The target is a SpoVT-AbrB domain-containing protein from Nitrospiraceae, and the sequence used may be just one domain of it.

Target sequence: MKAVKYTKEGVVIPSSWVKGWGKPVSIRRGANMVILESPERQASRQRFGQMVRKLRRAVQELGPLTAEQIAAEVAAVRAQRARRS

Starting binder, a 126-residue nanobody: QVQLQESGGGLVMTGGSLRLSCAVSGRTDDINLLAWFRQAPGKEREFVSGMQLNLGKIYSADSVKDRFTISRDKTKNTVYLQMNSLKPEDTAVYYCAASEYVLILGRFSERLMHYWGQGTQVTVSS

Folding the sequences together gives this model.
Amino acid sequence: MKAVKYTKEGVVIPSSWVKGWGKPVSIRRGANMVILESPERQASRQRFGQMVRKLRRAVQELGPLTAEQIAAEVAAVRAQRARRS
Amino acid sequence: QVQLQESGGGLVMTGGSLRLSCAVSGRTDDINLLAWFRQAPGKEREFVSGMQLNLGKIYSADSVKDRFTISRDKTKNTVYLQMNSLKPEDTAVYYCAASEYVLILGRFSERLMHYWGQGTQVTVSS
Repeated sequence: MKAVKYTKEGVVIPSSWVKGWGKPVSIRRGANMVILESPERQASRQRFGQMVRKLRRAVQELGPLTAEQIAAEVAAVRAQRARRS
Repeated sequence: QVQLQESGGGLVMTGGSLRLSCAVSGRTDDINLLAWFRQAPGKEREFVSGMQLNLGKIYSADSVKDRFTISRDKTKNTVYLQMNSLKPEDTAVYYCAASEYVLILGRFSERLMHYWGQGTQVTVSS
């Protein structure tokens, strides 16, 4: 028996399906799905989300480079290479 | 098998307090739902308060949510029901119940319970 059980009282699964997951197990609902997650999986997903938000904020703060900023970087790299060589 | 044994019932005055206990023994590894139900004379058995161990969540019927508190001692494998501000309408046989289901949607129902205790009488007098 591999299916979620539908009853008049509600939707249930055997607790053995989440045996060993750690506690608490979380439930998330989407438009067409219900997801059960272990605490470790939930924490990993939250850490990934934090990383994505930090990257998005950093990209917003950088803004486009001006021609002068690009030219200054090129000149600095050329000067550095000339002194090393 | 899982065995449930209630204790702590008795006679109490209106406004008083009682604490019920339910000792849970046997093969308890797969137990997730723990609940108290009650049955007054001439009425159907009704849900009082319960918990889902795998989710860390507690549930109570509206009629008792401000007065009754369910708790658990993992070390003793015992479930408690603290009943405060008792009223005559709380007079009933109180049953401990347990289930190996995880309840994803819906409400606690006696039909979801796999194991039952024998019950303990609570009588609240005027």

The site centers on the target strand from Gly10 to Pro14, with Ser15 just beyond and the hydrophobic Val25, Ile27, Val34 and Leu36 nearby. The nanobody's CDR3 pairs backbone to backbone with this strand, CDR2 meets target Val25, and CDR1 reaches target Ser15 and Lys19. Numbering is sequential along each chain, with no antibody scheme.

All structures are computed, and each change in binding reflects how a structure prediction model rates a variant's interface, with nothing measured. Each variant is compared with the baseline, the best design up to that point.

The first variant combines D30Y, L53S, L103F and G106E, and predicted binding is greatly reduced. No reliable pose emerges. Tyrosine cannot keep binder Asp30's salt bridge to target Lys19, and the new glutamate may sit uncomfortably near target Glu9, but the swaps cannot be judged separately.

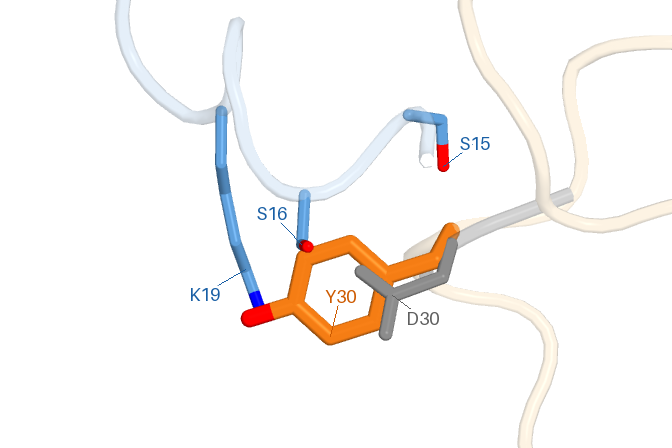
D30Y, overlaid on the baseline pose near target Ser15 and Lys19, with the old side chain gray, the new one orange and target residues blue. Throughout, dashed lines are the polar contacts of just the one model drawn; the text counts only contacts that most of the models share.

L105T leaves predicted binding essentially unchanged. Binder Leu105 in CDR3 rests against target Val11 and Arg29. Threonine gives up that packing, keeps the backbone pairing with Val11 and adds a side-chain hydrogen bond to the same residue's backbone, apparently an even trade. The baseline keeps leucine.

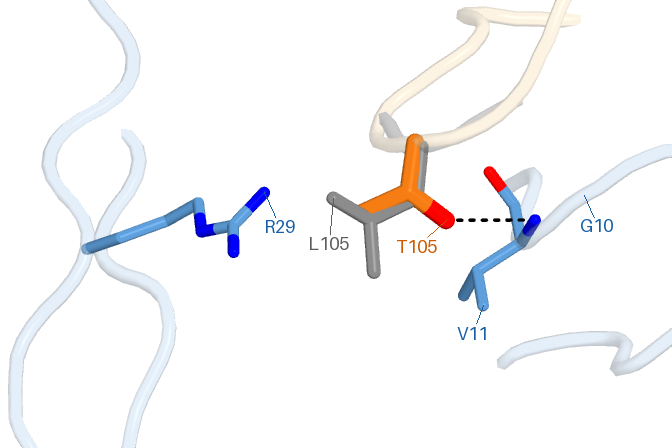
L105T beside target Gly10, Val11 and Arg29.

With L112H, predicted affinity is much higher. The CDR3 leucine lies against target Glu9 and Val12, whereas histidine keeps Val12 and both touches and hydrogen-bonds to target Thr7. A ring that can pack and also bond plausibly suits this half-polar patch. Elsewhere, binder Leu103 settles against target Val12, while binder Tyr101 loses its hydrogen bond to target Lys5. This variant becomes the baseline.

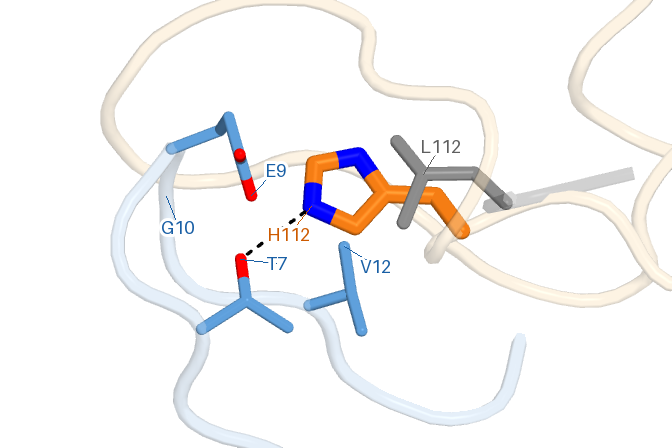
L112H among target Thr7, Glu9, Gly10 and Val12.

Together, N54D, Y101L, G106N and S109G are predicted to be very harmful. The model cannot place the binder with confidence. The swaps remove the binder's Tyr101 ring from target Met1, Lys5 and Val12, and its Ser109 hydroxyl from target Glu9, and either loss could matter.

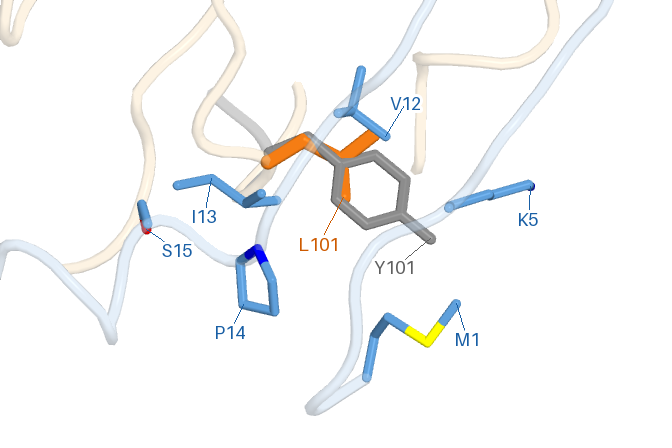
Y101L, overlaid on the baseline pose near target Met1, Lys5 and Val12.

The variant with L53K, N54A, I104V and H114E is predicted to bind better. Binder His114 has no steady partner, but glutamate forms a salt bridge with target Lys2, which binder Glu100 and Tyr101 now also reach. Binder Val104 retains isoleucine's hydrophobic contacts, Ala54 preserves the backbone bond to target Val25, and Lys53 only grazes target Lys23. Charge pairing is a plausible source of the gain, though no swap is isolated. All four pass into the baseline.

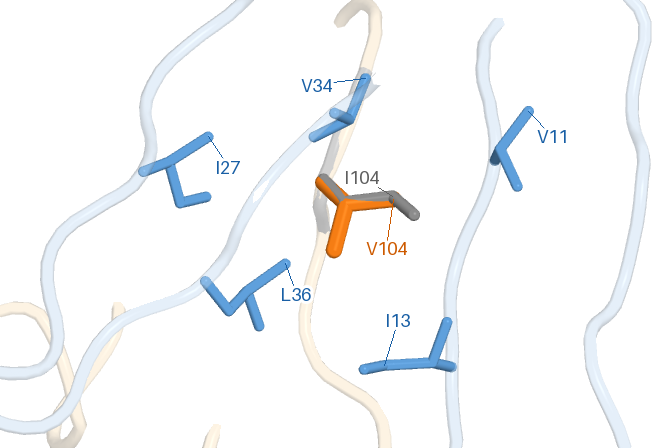
I104V facing target Val11, Ile13, Ile27 and Leu36.

N32D, E100D, Y101P and E114A together are strongly disfavored by the calculation, which yields no dependable pose. Both binder glutamates that pair with target Lys2 are shortened or removed. Proline also takes away the binder's Tyr101 ring and may distort the backbone next to the paired strand.

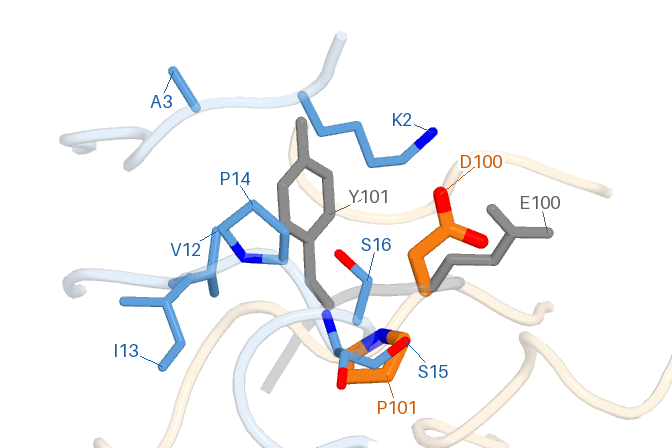
Y101P and E100D, overlaid on the baseline pose near target Lys2, Val12 and Ser15.

Predicted affinity is far lower with E100Q, Y101K, R111Y and H112G. The pose is too uncertain to read. The swaps neutralize a partner of target Lys2, put a positive charge near target Lys2 and Lys5, and delete the histidine that bonds to target Thr7, so several explanations remain open.

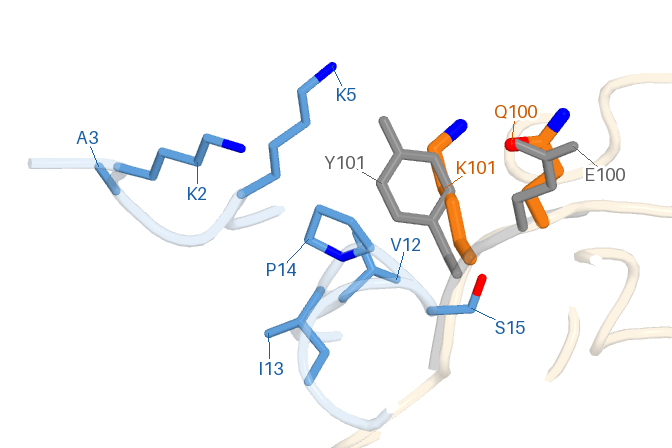
Y101K and E100Q near target Lys2, Lys5 and Val12.

N32W, in CDR1, is predicted to bind worse. Binder Asn32 only brushes target Ser15, while tryptophan spreads across target Ser15, Val18 and Val25. However, binder Val102 loses its packing against target Ile13, suggesting that the added contact comes at the expense of CDR3's fit.

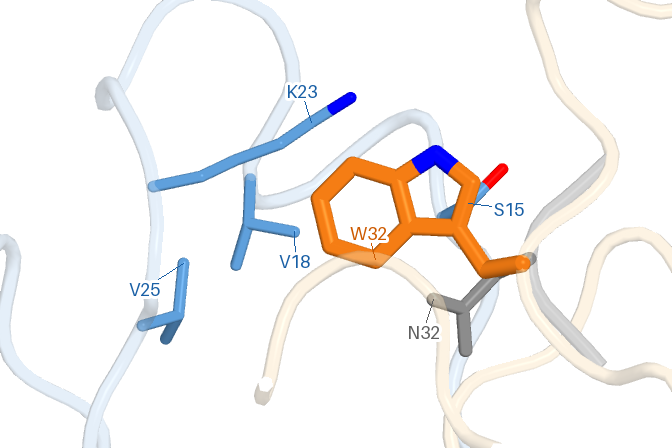
N32W beside target Ser15, Val18 and Val25.

Combining L55R, Y101K, V102H and E114M greatly reduces predicted binding, and no trustworthy pose remains. Charged or polar groups replace the binder side chains that cover target Val25, Ile27, Val12 and Ile13, probably a poor match for that hydrophobic surface. Methionine also cannot form a salt bridge with target Lys2.

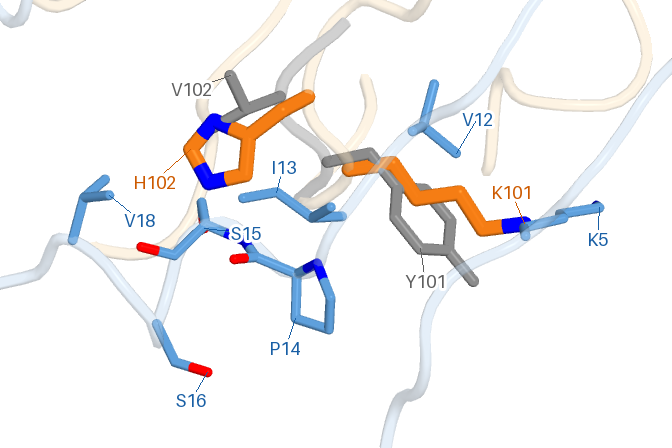
Y101K and V102H, overlaid on the baseline pose near target Lys5, Val12 and Ile13.

N32P is predicted to be harmful. Proline sits closer against target Ser15 than asparagine does, but binder Asp30 loses its bonds to target Ser15 and Lys19. As with tryptophan, binder Val102 stops packing against target Ile13, so position 32 may matter mostly for how it lets its neighbors sit.

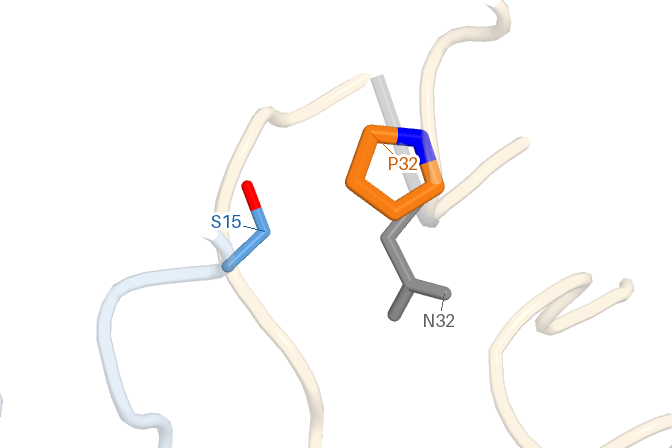
N32P next to target Ser15.

The set Y101L, V102M, L105V and H112L is predicted to bind much worse. Binder Leu101 keeps only target Val12 from tyrosine's broad footprint, Val105 no longer reaches target Arg29 or Val34, and Leu112 trades target Thr7 and Val12 for Glu9. Binder Met102 gains target Val18 and Val25, evidently without making up the difference. The large drop fits the earlier preference for histidine over leucine at 112, though the other swaps may contribute.

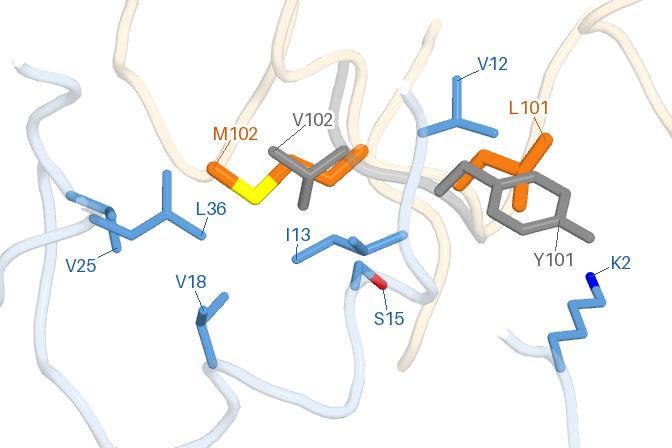
V102M and Y101L near target Val12, Ile13, Val18 and Val25.

V104A is predicted to be harmless, with no real gain. Alanine gives up valine's packing against target Val11, Ile13, Ile27 and Leu36, but keeps the backbone pairing with Val11 and adds a backbone hydrogen bond to target Arg29. The backbone may count for more here than the side chain. Valine stays in the baseline.

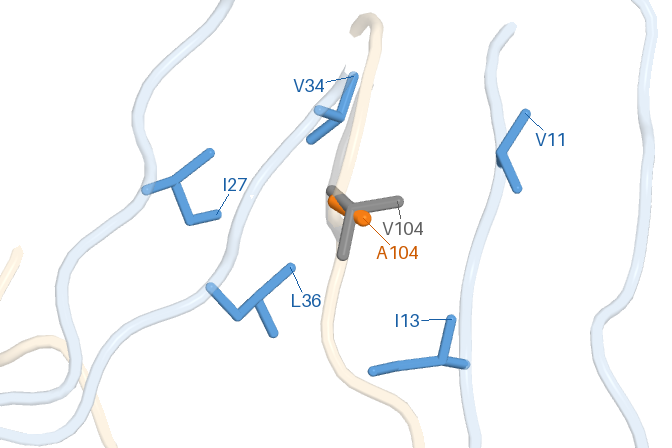
V104A facing target Val11, Ile13, Ile27 and Leu36.

With N32G, E100D, Y101S and L103F, predicted affinity is much lower. Binder Asp100 still bonds to target Ser15 but lacks the salt bridge to Lys2, perhaps because it is shorter. Binder Ser101 and Phe103 only skim the strand that tyrosine and leucine pack against, while Gly32 remains peripheral. The damage cannot be assigned to one swap.

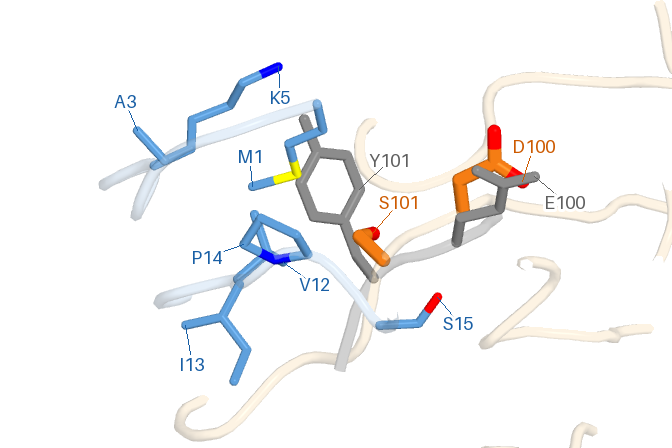
Y101S and E100D near target Lys5, Val12, Pro14 and Ser15.

The calculation strongly disfavors A54V, L103K, L105I and G106L in combination, and finds no convincing pose. Lysine puts a charge where binder Leu103 meets target Val12, and replacing binder Gly106 could restrict the CDR3 turn. Both explanations are conjecture.

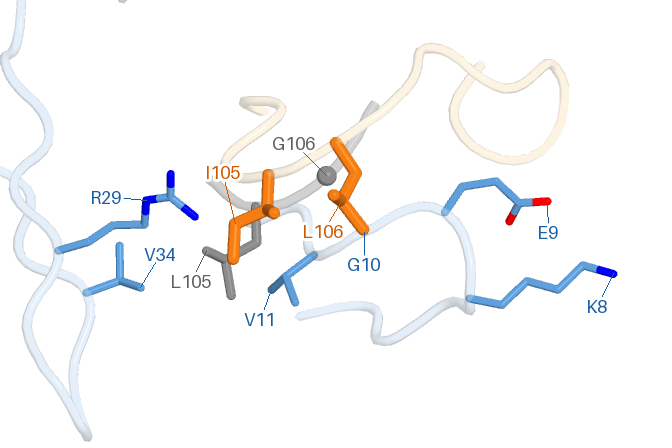
L105I and G106L near target Glu9, Val11 and Arg29.

For R111L, predicted binding is about the same. Binder Arg111 forms a salt bridge with target Glu9 but also lies near the like-charged target Lys8. Leucine drops both interactions, lies against target Thr7 and Lys8, and keeps the backbone bond to Lys5. Binder Arg107 takes up a bridge to Glu9, which may compensate. The swap is not adopted.

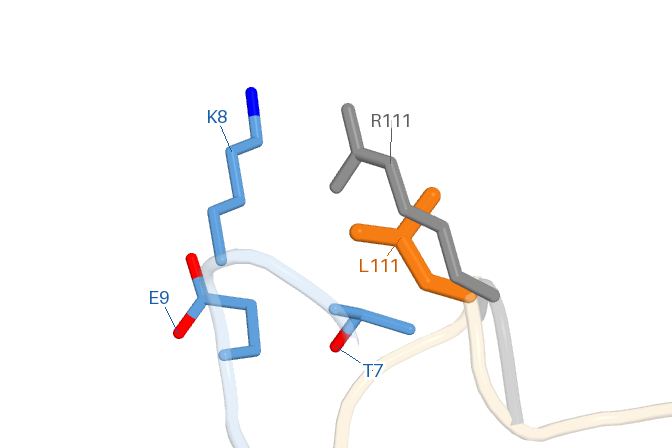
R111L beside target Thr7, Lys8 and Glu9.

H112R is predicted to be very harmful. Arginine keeps target Val12 but leaves Thr7, lying along target Glu9 and Gly10 and bonding to the Glu9 backbone. Binder Leu55, Leu103 and Val104 each lose some packing too. Since neither leucine nor arginine engages Thr7, histidine's fit against that residue is a likely source of its advantage.

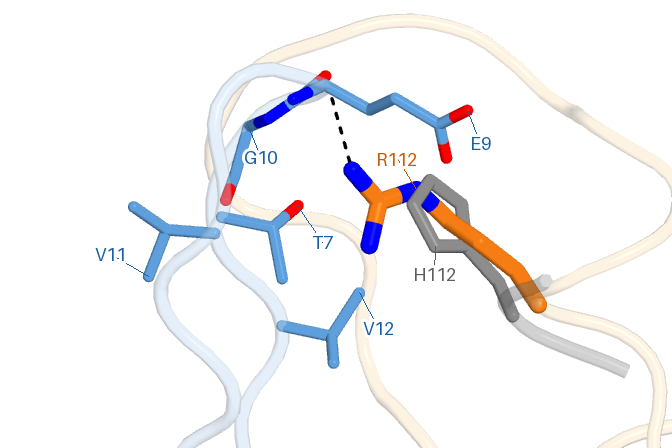
H112R among target Thr7, Glu9, Gly10 and Val12.

G56D, in CDR2, makes no appreciable difference to predicted affinity. Glycine and aspartate both just graze target Pro24, as expected of a rim position. Binder Tyr101 and Leu105 lose contact with target Pro14 and Arg29, respectively, at no evident cost. The baseline keeps glycine.

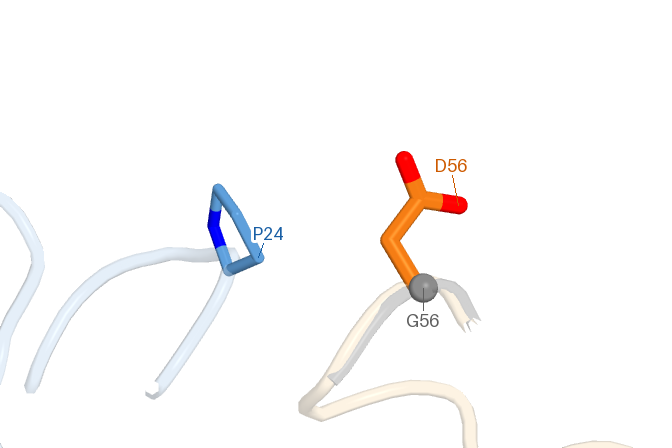
G56D next to target Pro24.

The best design overall carries L53K, N54A, I104V, L112H and H114E. It is predicted to bind far better than the starting nanobody, with moderate confidence in the modelled interface.

Final sequence: QVQLQESGGGLVMTGGSLRLSCAVSGRTDDINLLAWFRQAPGKEREFVSGMQKALGKIYSADSVKDRFTISRDKTKNTVYLQMNSLKPEDTAVYYCAASEYVLVLGRFSERHMEYWGQGTQVTVSS

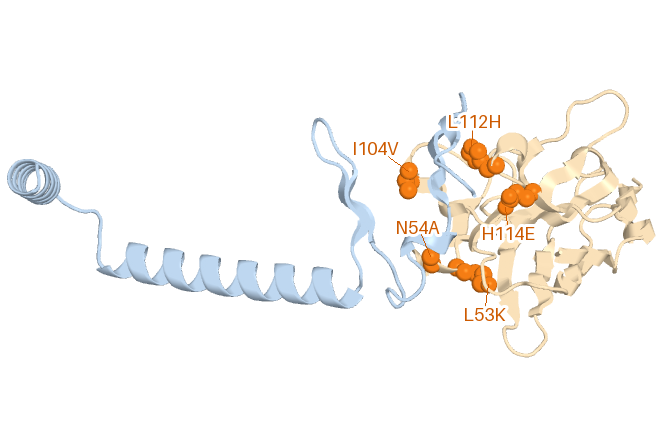
The final complex, with the target pale blue, the binder pale orange and the side chains that differ from the start as orange spheres.

The predictions favor a binder whose CDR3 backbone pairs with target Val11, Ile13 and Ser15, supported by CDR2 at target Val25. The clearest side-chain preference is histidine at binder position 112, bonding to target Thr7 and covering Val12; leucine and arginine fare much worse. The best design also places glutamates at 100 and 114 against target Lys2, tyrosine at 101 across target Lys5 and Val12, and aliphatic side chains at 55, 102 and 103 on the hydrophobic surface. Those preferences are less certain, because they rest on combined swaps, although every variant replacing binder Tyr101 is strongly disfavored.

Binder positions 56, 104, 105 and 111 each tolerate the single swap tested, with the backbone bonds of 104, 105 and 111 intact. The calculations argue against tryptophan or proline at binder position 32 and, more tentatively, against positive charge at 101 or charged side chains over the target's hydrophobic patch.